Substitutions in a nanobody designed against a Strongyloidea CutC homolog

The target is the copper homeostasis protein CutC homolog from Strongyloidea.

Target sequence: MGGRLEICIDSYESASNAVKGGADQLEVCSCVALGGLTPSIGLVRRLRASFPQMPLFAMLRPRGGNFIYTDEEVEVMLEDLRAFKAAGVTGFVFGALTLAGELDESVCAVLLRAAKPAPCTLHRAFDLIEDWSGALESAVKLGFKAILTRIARLDAVLKPPKTTVLVPQ

Starting nanobody, numbered sequentially along the chain: QVKLEESGGGLVQAGGSLRLSCAASGSLSSFVDMGWFRQAPGKEREFVADINMGDGGTYYADSVKGRFTIYRDNYKNTVYLQMNSLKPEDTAVYYCNALDVKEYKEYWGQGTQVTVSS

The two are predicted to dock like this:
């Protein structure tokens, strides 16, 4: 099996171009220039309607900056998650860190449970974690299905991993 | 101390119906999702359905959509799963689950067996 082409997009036009260009899946965001934030529900709904067979993974990232979220910000992420589930997204992309720079297992566990049965990907907040092997172990135990790094996408499923390459430029 | 108590499981013929109940006791916040997972022998536990206890929003796994209905008691932390048109592949232990999103805590019941004979 060859590598999967996953394209990060933040507009209908770029999504359409990515689909025509052979994308296997879309990561749906807003403000890609800021590393990708939560997309509008309008964009998600229009993409689901226009491309009913395309896997859509919605970003849950309520603001730029660090990944250390307040309870209120986690509630925003949960509200968006529920709306995107109802709109028929395939999965979600998110991550959260503690003040110590480690994976925030409590926040991630809540988001992962709320997302069920949709698969979830840990985004490049993973690259900020010093103990990456411990963080990888935690992400797998929590139930993330994939991890995005600047080097490669890692499929963190309990089954043997398949090599998946996502190279955002 | 939060406890989840399931009831309503049993043996039923294919095409039949069952209703599961799950009552939560203890201190749950007002920000709770409650729902059901199931585990067949030799398989991983899988999501079935859940309901937001605040606004009543529901979500179903594709395998049960249209056949199962989750609903809540408006005045207490109790949820029901009405299971219609049961198939042998629905045979599993059904677990009640509660996610208290404000407290960042997840709770599980001990499970109730549902067996669907052909």
């Amino acid at each position: 099996m060859g590598g999967r082409l996953e394209i990060c997009i933040d507009s209908y036009e770029s999504a359409s171009n990515a689909v025509k260009g052979g994308a296997d899946q879309l990561e749906v965001c807003s403000c890609v220039a800021l590393g990708g934030l939560t997309p509008s529900i309008g964009l998600v709904r229009r993409l689901r309607a226009s491309f009913p067979q395309m896997p859509l993974f919605a970003m849950l990232r309520p603001r730029g900056g660090n990944f250390i979220y307040t309870d209120e910000e986690v509630e925003v992420m949960l509200e968006d998650l529920r709306a995107f589930k109802a709109a028929g997204v395939t999965g979600f992309v998110f991550g959260a860190l503690t003040l110590a720079g480690e994976l925030d297992e409590s926040v991630c566990a809540v988001l992962l449970r709320a997302a069920k049965p949709a698969p979830c990907t840990l985004h490049r907040a993973f690259d900020l974690i010093e103990d990456w092997s411990g963080a990888l172990e935690s992400a797998v135990k929590l139930g993330f299905k994939a991890i995005l790094t600047r080097i490669a996408r890692l499929d963190a499923v309990l089954k043997p991993p398949k090599t998946t390459v996502l190279v955002p430029q | 101390q939060v406890k989840l108590e399931e009831s309503g499981g049993g043996l039923v013929q294919a095409g039949g119906s069952l209703r599961l109940s799950c009552a939560a006791s203890g201190s749950l916040s007002s920000f709770v999702d409650m729902g059901w997972f199931r585990q067949a022998p030799g398989k991983e536990r899988e999501f079935v359905a859940d309901i937001n206890m605040g606004d009543g929003g529901t979500y179903y796994a594709d395998s049960v959509k249209g056949r199962f209905t989750i609903y809540r008691d408006n005045y207490k932390n109790t949820v029901y799963l009405q299971m219609n048109s049961l198939k042998p592949e629905d045979t599993a232990v059904y677990y009640c689950n509660a996610l208290d999103v404000k407290e960042y805590k997840e709770y599980w019941g001990q499970g109730t067996q549902v067996t669907v004979s052909s």

All structures and binding effects described here are computed predictions, not measurements.

Mutant 1. Asn97Ser and Tyr104Trp alter CDR3 of the starting nanobody. Asn97 hydrogen-bonds to target Arg113, while Tyr104 hydrogen-bonds to target Asp71 and rests against Ser106, Val107 and Val110. The predicted effect is strongly negative. No reliable binding mode emerges; disrupted hydrogen bonding may be responsible, but the substitutions cannot be separated.

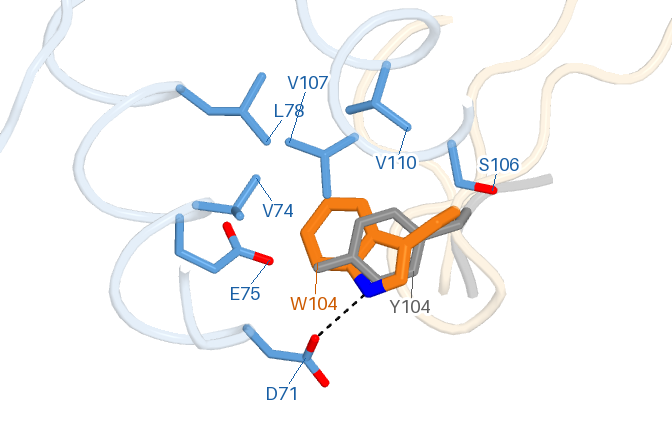
Tyr104Trp near target Asp71, Val107 and Val110, with the old side chain gray, the new one orange and target residues blue. Dashes in these pictures mark polar contacts in a single prediction; the description keeps to bonds found in a majority of the models.

Mutant 2. Asp33His replaces a CDR1 residue salt-bridged to target Arg82, and Tyr59Phe changes a CDR2 ring lying against target Lys85 and Pro117. This is a much poorer predicted binder than the starting design. Its placement is uncertain, and loss of the negative charge is only one possible cause.

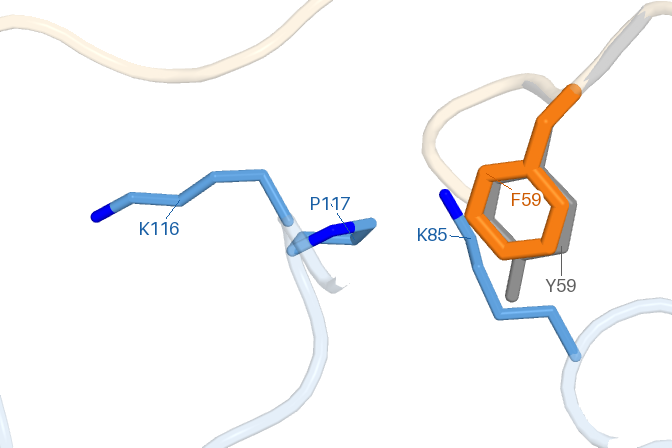
Tyr59Phe beside target Lys85, Lys116 and Pro117.

Mutant 3. Gly54Asp adds a side chain at a CDR2 position with no steady target contact, and Val101Ala shortens a CDR3 residue touching target Leu78 and Val110. Predicted binding is greatly improved, and this mutant becomes the current lead. Asp54 forms a salt bridge with target Arg82, while Ala101 makes little contact. The nanobody shifts: its Val32 reaches target Arg113 and Ala114, and its Asp33 replaces Asp50 as a partner of Arg113. The added charge pair plausibly helps, although neither substitution is tested alone.

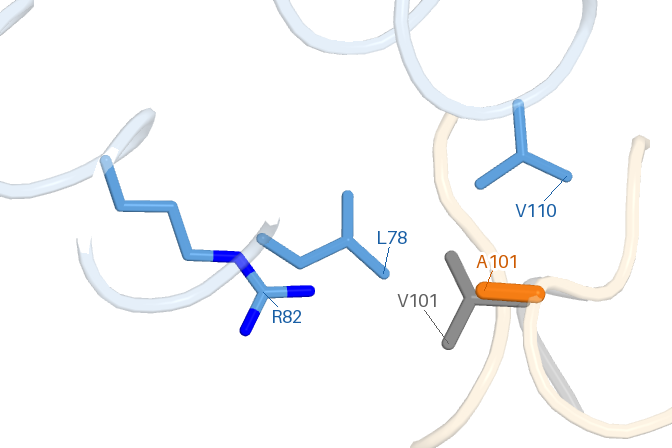
Val101Ala near target Leu78, Arg82 and Val110.

Mutant 4. Leu99Asp changes a CDR3 residue that sits against Ala109, Val110 and Arg113 on a target helix. The substitution is predicted to be severely damaging, and the complex cannot be modelled with confidence. Despite the nearby arginine, this position probably needs leucine's nonpolar surface.

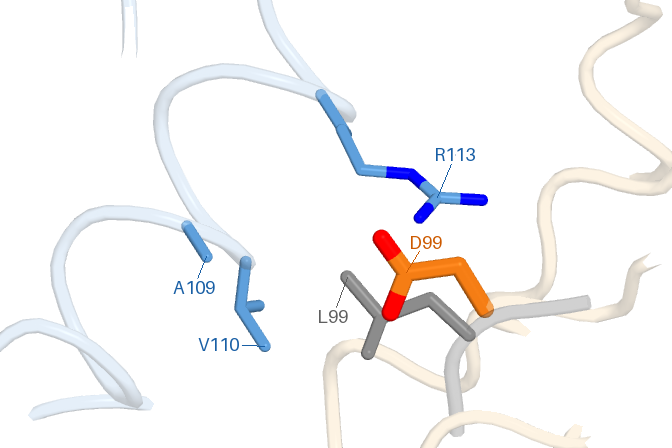
Leu99Asp beside target Ala109, Val110 and Arg113.

Mutant 5. Val32Trp enlarges a CDR1 residue touching target Val110, Arg113 and Ala114, while Leu99Glu replaces the leucine on the same helix. Predicted binding is sharply reduced relative to the current lead. No dependable pose results, which could reflect crowding by tryptophan, a charge on a nonpolar patch, or both.

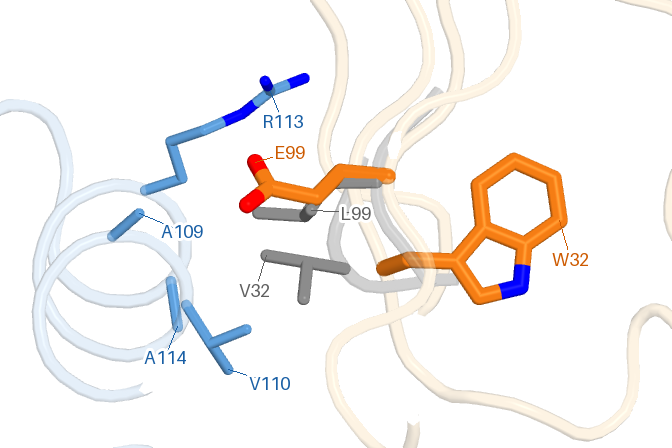
Leu99Glu and Val32Trp near target Ala109, Val110, Arg113 and Ala114.

Mutant 6. Tyr59Asp removes a ring now resting on target Lys116 and Pro117, and Leu99Trp puts a larger hydrophobic group where leucine meets target Val110 and Arg113. The predicted effect is very negative, with no well-defined complex. Position 99 may need a particular shape, though losing Tyr59 could also explain the result.

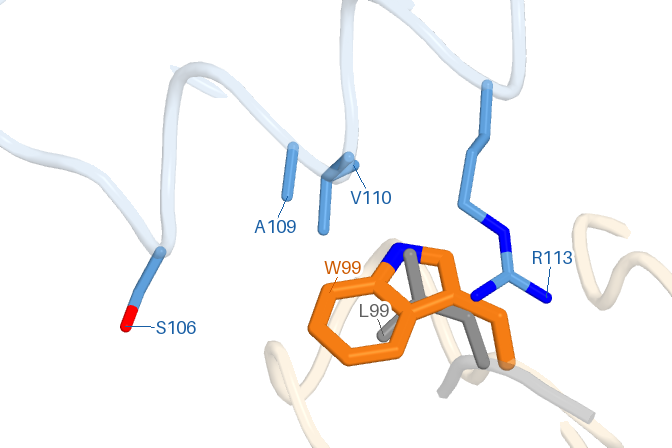
Leu99Trp near target Ser106, Ala109, Val110 and Arg113.

Mutant 7. Asn97Glu lengthens and charges the side chain that hydrogen-bonds to target Arg113. The mutant is a far poorer predicted binder and has no trustworthy pose. A salt bridge might seem available, but the site may suit asparagine's size and neutral amide, with Arg113 already paired to nanobody Asp33.

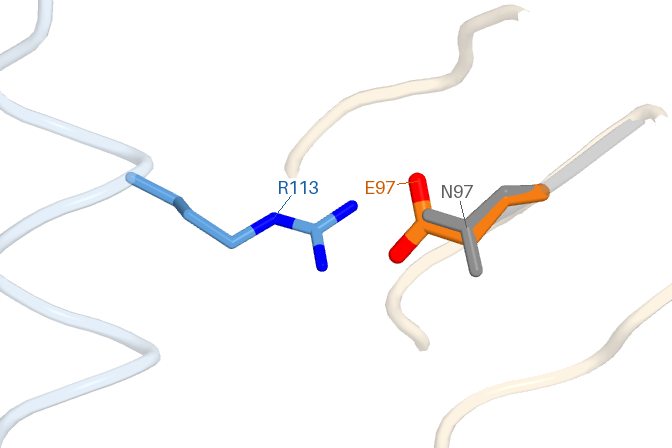
Asn97Glu beside target Arg113.

Mutant 8. Asp33Lys reverses the charge of a residue salt-bridged to target Arg113. This is predicted to be highly damaging. The model finds no convincing arrangement, probably because lysine is repelled by this arginine- and lysine-rich surface.

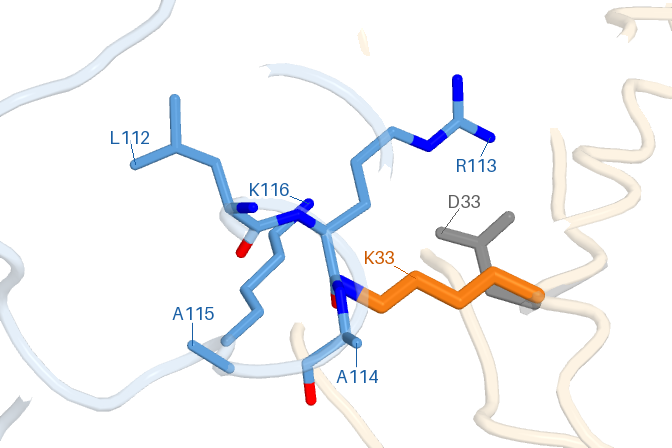
Asp33Lys near target Arg113, Ala114 and Lys116.

Mutant 9. Asp50Ser replaces a CDR2 residue now salt-bridged to target Lys116. It accompanies Tyr104Trp, at the tyrosine that hydrogen-bonds to target Asp71 and touches Val74, Ser106, Val107 and Val110. Predicted binding is greatly reduced, and the pose is unresolved. Tryptophan may fit poorly, as mutant 1 also suggests, but both times another polar contact is altered with it.

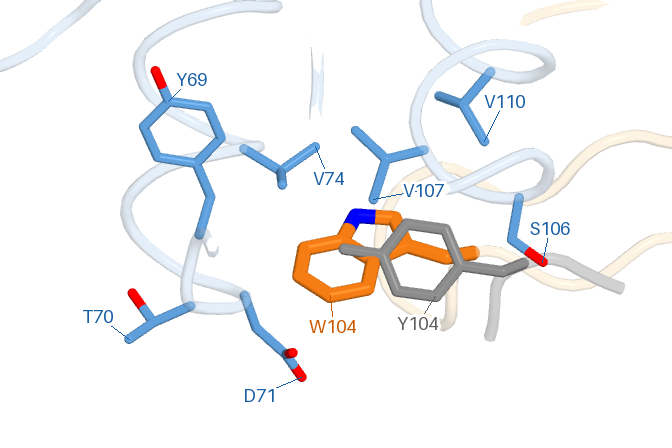
Tyr104Trp near target Asp71, Val74, Val107 and Val110.

Mutant 10. Tyr104Arg alone replaces the same tyrosine, with its hydrogen bond to target Asp71 and its contacts with the nearby valines. The predicted effect is positive, making this the current lead. Arg104 forms a salt bridge with Asp71 and still lies against target Ser106, Val107 and Val110. Arginine probably succeeds by complementing the acid while its long stem preserves much of the packing.

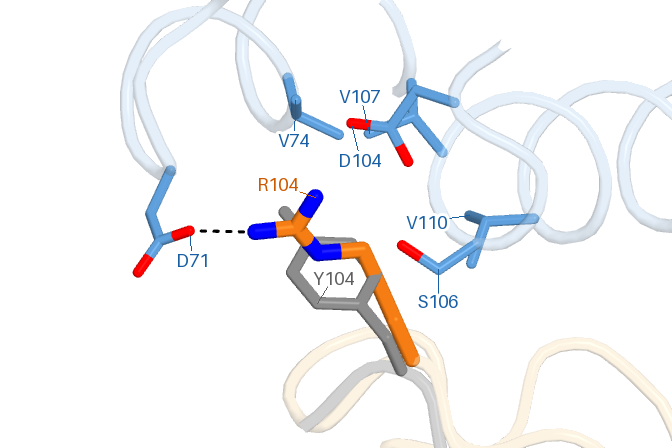
Tyr104Arg beside target Asp71, Ser106, Val107 and Val110.

Mutant 11. Val32Phe and Leu99Gln change two residues that both contact target Val110 and Arg113. The result is a much poorer predicted binder than the current lead. In a shifted pose, Phe32 meets target Leu78, Arg82 and Ala114, and Gln99 hydrogen-bonds to the Val110 backbone. These contacts apparently fail to compensate for leucine's packing and the lost salt bridge between nanobody Asp33 and Arg113.

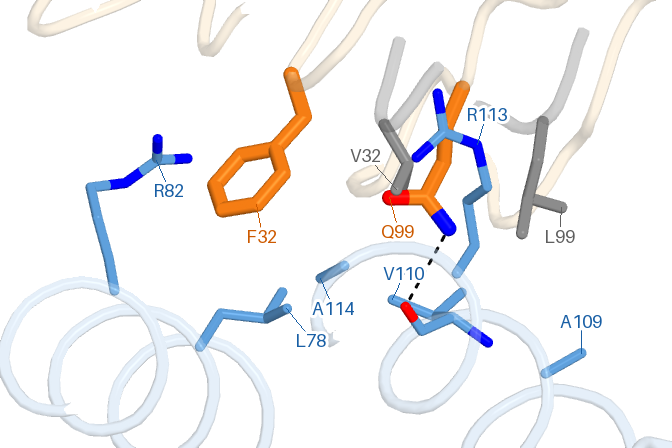
Leu99Gln and Val32Phe near target Leu78, Arg82, Val110 and Ala114.

Mutant 12. Asp33Leu removes the acid paired with target Arg113, and Asn52Asp charges a CDR2 residue hydrogen-bonded to the backbone of target Ala114. The combination is predicted to be advantageous and is carried forward as the current lead. The nanobody repositions, with Leu33 against Ala114, Asp52 salt-bridged to target Arg82, and framework Phe37 touching Arg113. Position 33 evidently need not be acidic in this setting, perhaps because the new charge pair compensates, but the individual contributions are unknown.

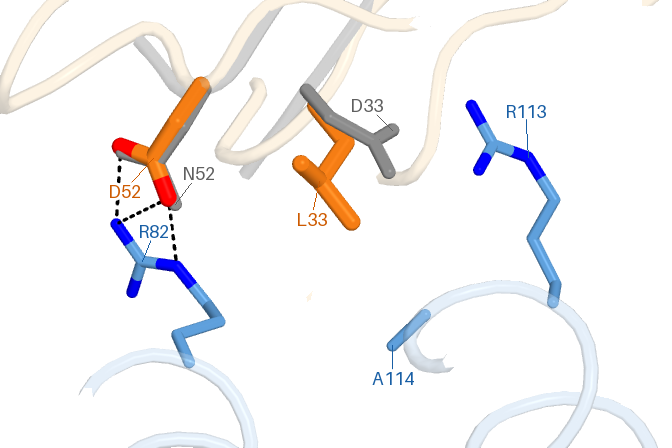
Asp33Leu and Asn52Asp near target Arg82, Arg113 and Ala114.

Mutant 13. Asp52Thr removes the newly gained partner of target Arg82, while Leu99Tyr replaces the leucine now touching target Val110, Arg113 and Ala114. Predicted binding is markedly reduced. No reliable complex is obtained, and either the missing charge or the bulky ring could be at fault.

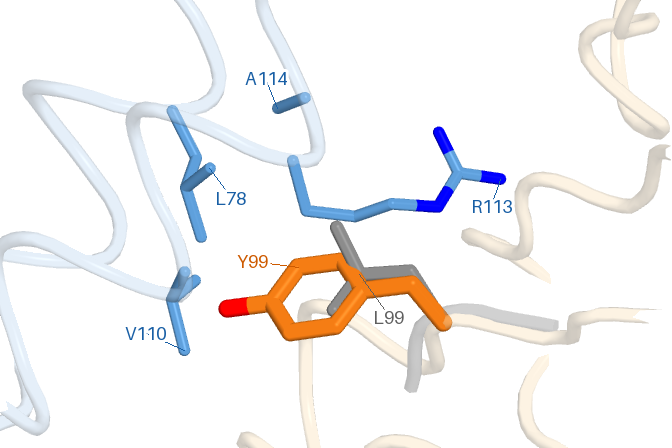
Leu99Tyr near target Leu78, Val110, Arg113 and Ala114.

Mutant 14. Leu33Tyr enlarges the residue on target Ala114, and Tyr59Asp replaces a ring now contacting target Lys85. The predicted effect is strongly negative, leaving the binding mode undetermined. Tyrosine may be too large at position 33, or the nearby lysine may not make aspartate an adequate replacement for the ring at 59.

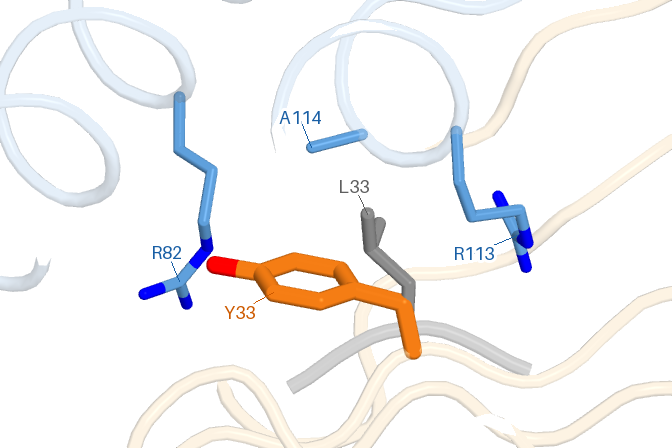
Leu33Tyr near target Arg82, Arg113 and Ala114.

Mutant 15. Asp54Trp and Arg104Met neutralize residues salt-bridged to target Arg82 and Asp71, respectively. Together they are predicted to be very damaging. Trp54 leans on Arg82 and Met104 on target Val74 and Val110, while nanobody Asp50 loses its salt bridge with target Lys85. Nonpolar contact appears to be a poor exchange for these charge pairs.

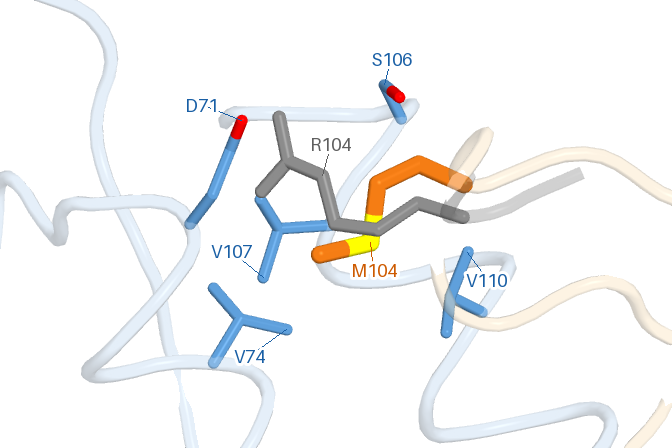
Arg104Met near target Asp71, Val74 and Val110.

Mutant 16. Leu99Thr places a smaller, polar residue where leucine covers target Val110, Arg113 and Ala114. Predicted binding is substantially reduced, a large effect for a single substitution. Thr99 hydrogen-bonds to Arg113 but no longer packs against Val110 or Ala114, and the pairing of nanobody Asp50 with target Lys85 disappears. As with the other replacements here, leucine's nonpolar fit seems hard to reproduce.

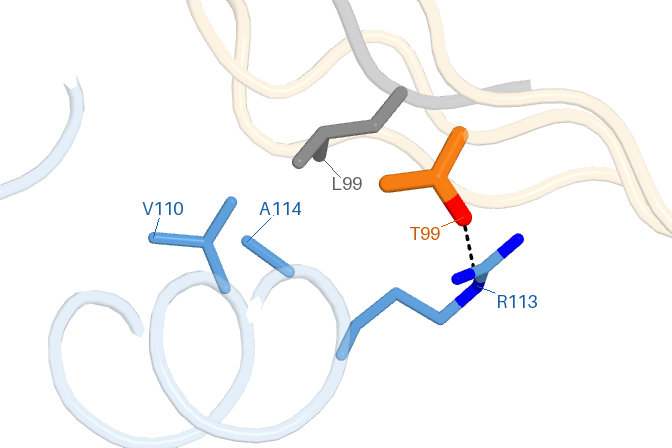
Leu99Thr beside target Val110, Arg113 and Ala114.

Mutant 17. Asp54Ala trims the acid paired with target Arg82, and Arg104Tyr restores the original residue in place of the arginine paired with target Asp71. This is a poorer predicted binder than the current lead. Ala54 scarcely reaches Arg82, Tyr104 again hydrogen-bonds to Asp71, and nanobody Asp50 parts from target Lys85. The retained hydrogen bond may explain why the decline is milder than in mutant 15.

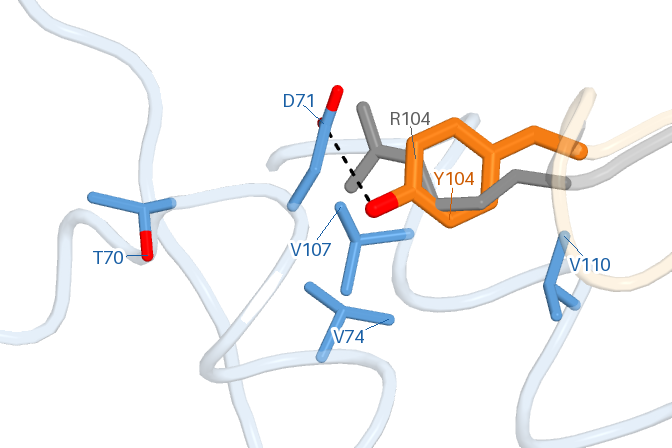
Arg104Tyr near target Asp71, Val74 and Val110.

The best design is mutant 12, which carries Asp33Leu, Asn52Asp, Gly54Asp, Val101Ala and Tyr104Arg. Its interface is confidently modelled, and its predicted binding is greatly improved over the start.

Final sequence: QVKLEESGGGLVQAGGSLRLSCAASGSLSSFVLMGWFRQAPGKEREFVADIDMDDGGTYYADSVKGRFTIYRDNYKNTVYLQMNSLKPEDTAVYYCNALDAKERKEYWGQGTQVTVSS

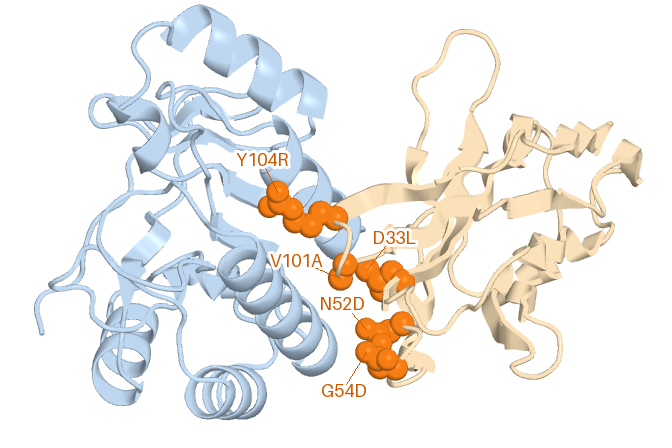
The final complex, with the target pale blue, the nanobody pale orange and side chains that differ from the start as orange spheres.

Against this target, the predictions favor matched charges around a closely fitted nonpolar contact. In nanobody CDR2, Asp52 and Asp54 engage target Arg82, and Asp50 pairs with target Lys85 and Arg113. In CDR3, arginine is the preferred residue at 104, opposite target Asp71. Target Arg113 is also held by nanobody Glu106 and the neutral amide of Asn97.

The favored nonpolar contact is nanobody Leu99 against target Val110, Arg113 and Ala114, supported by the medium-sized Val32 and Leu33. The nanobody's aromatic Phe37, Phe47 and Tyr59 cover target Arg113, the Lys116–Pro117 loop and Lys85, respectively.

The predictions argue most directly against aspartate or threonine at nanobody position 99, glutamate at 97 and lysine at 33. Large aromatics at 32, 33 and 99, tryptophan at 104, replacement of Tyr59 and removal of the CDR2 acids also look unfavorable, although that evidence comes only from paired substitutions.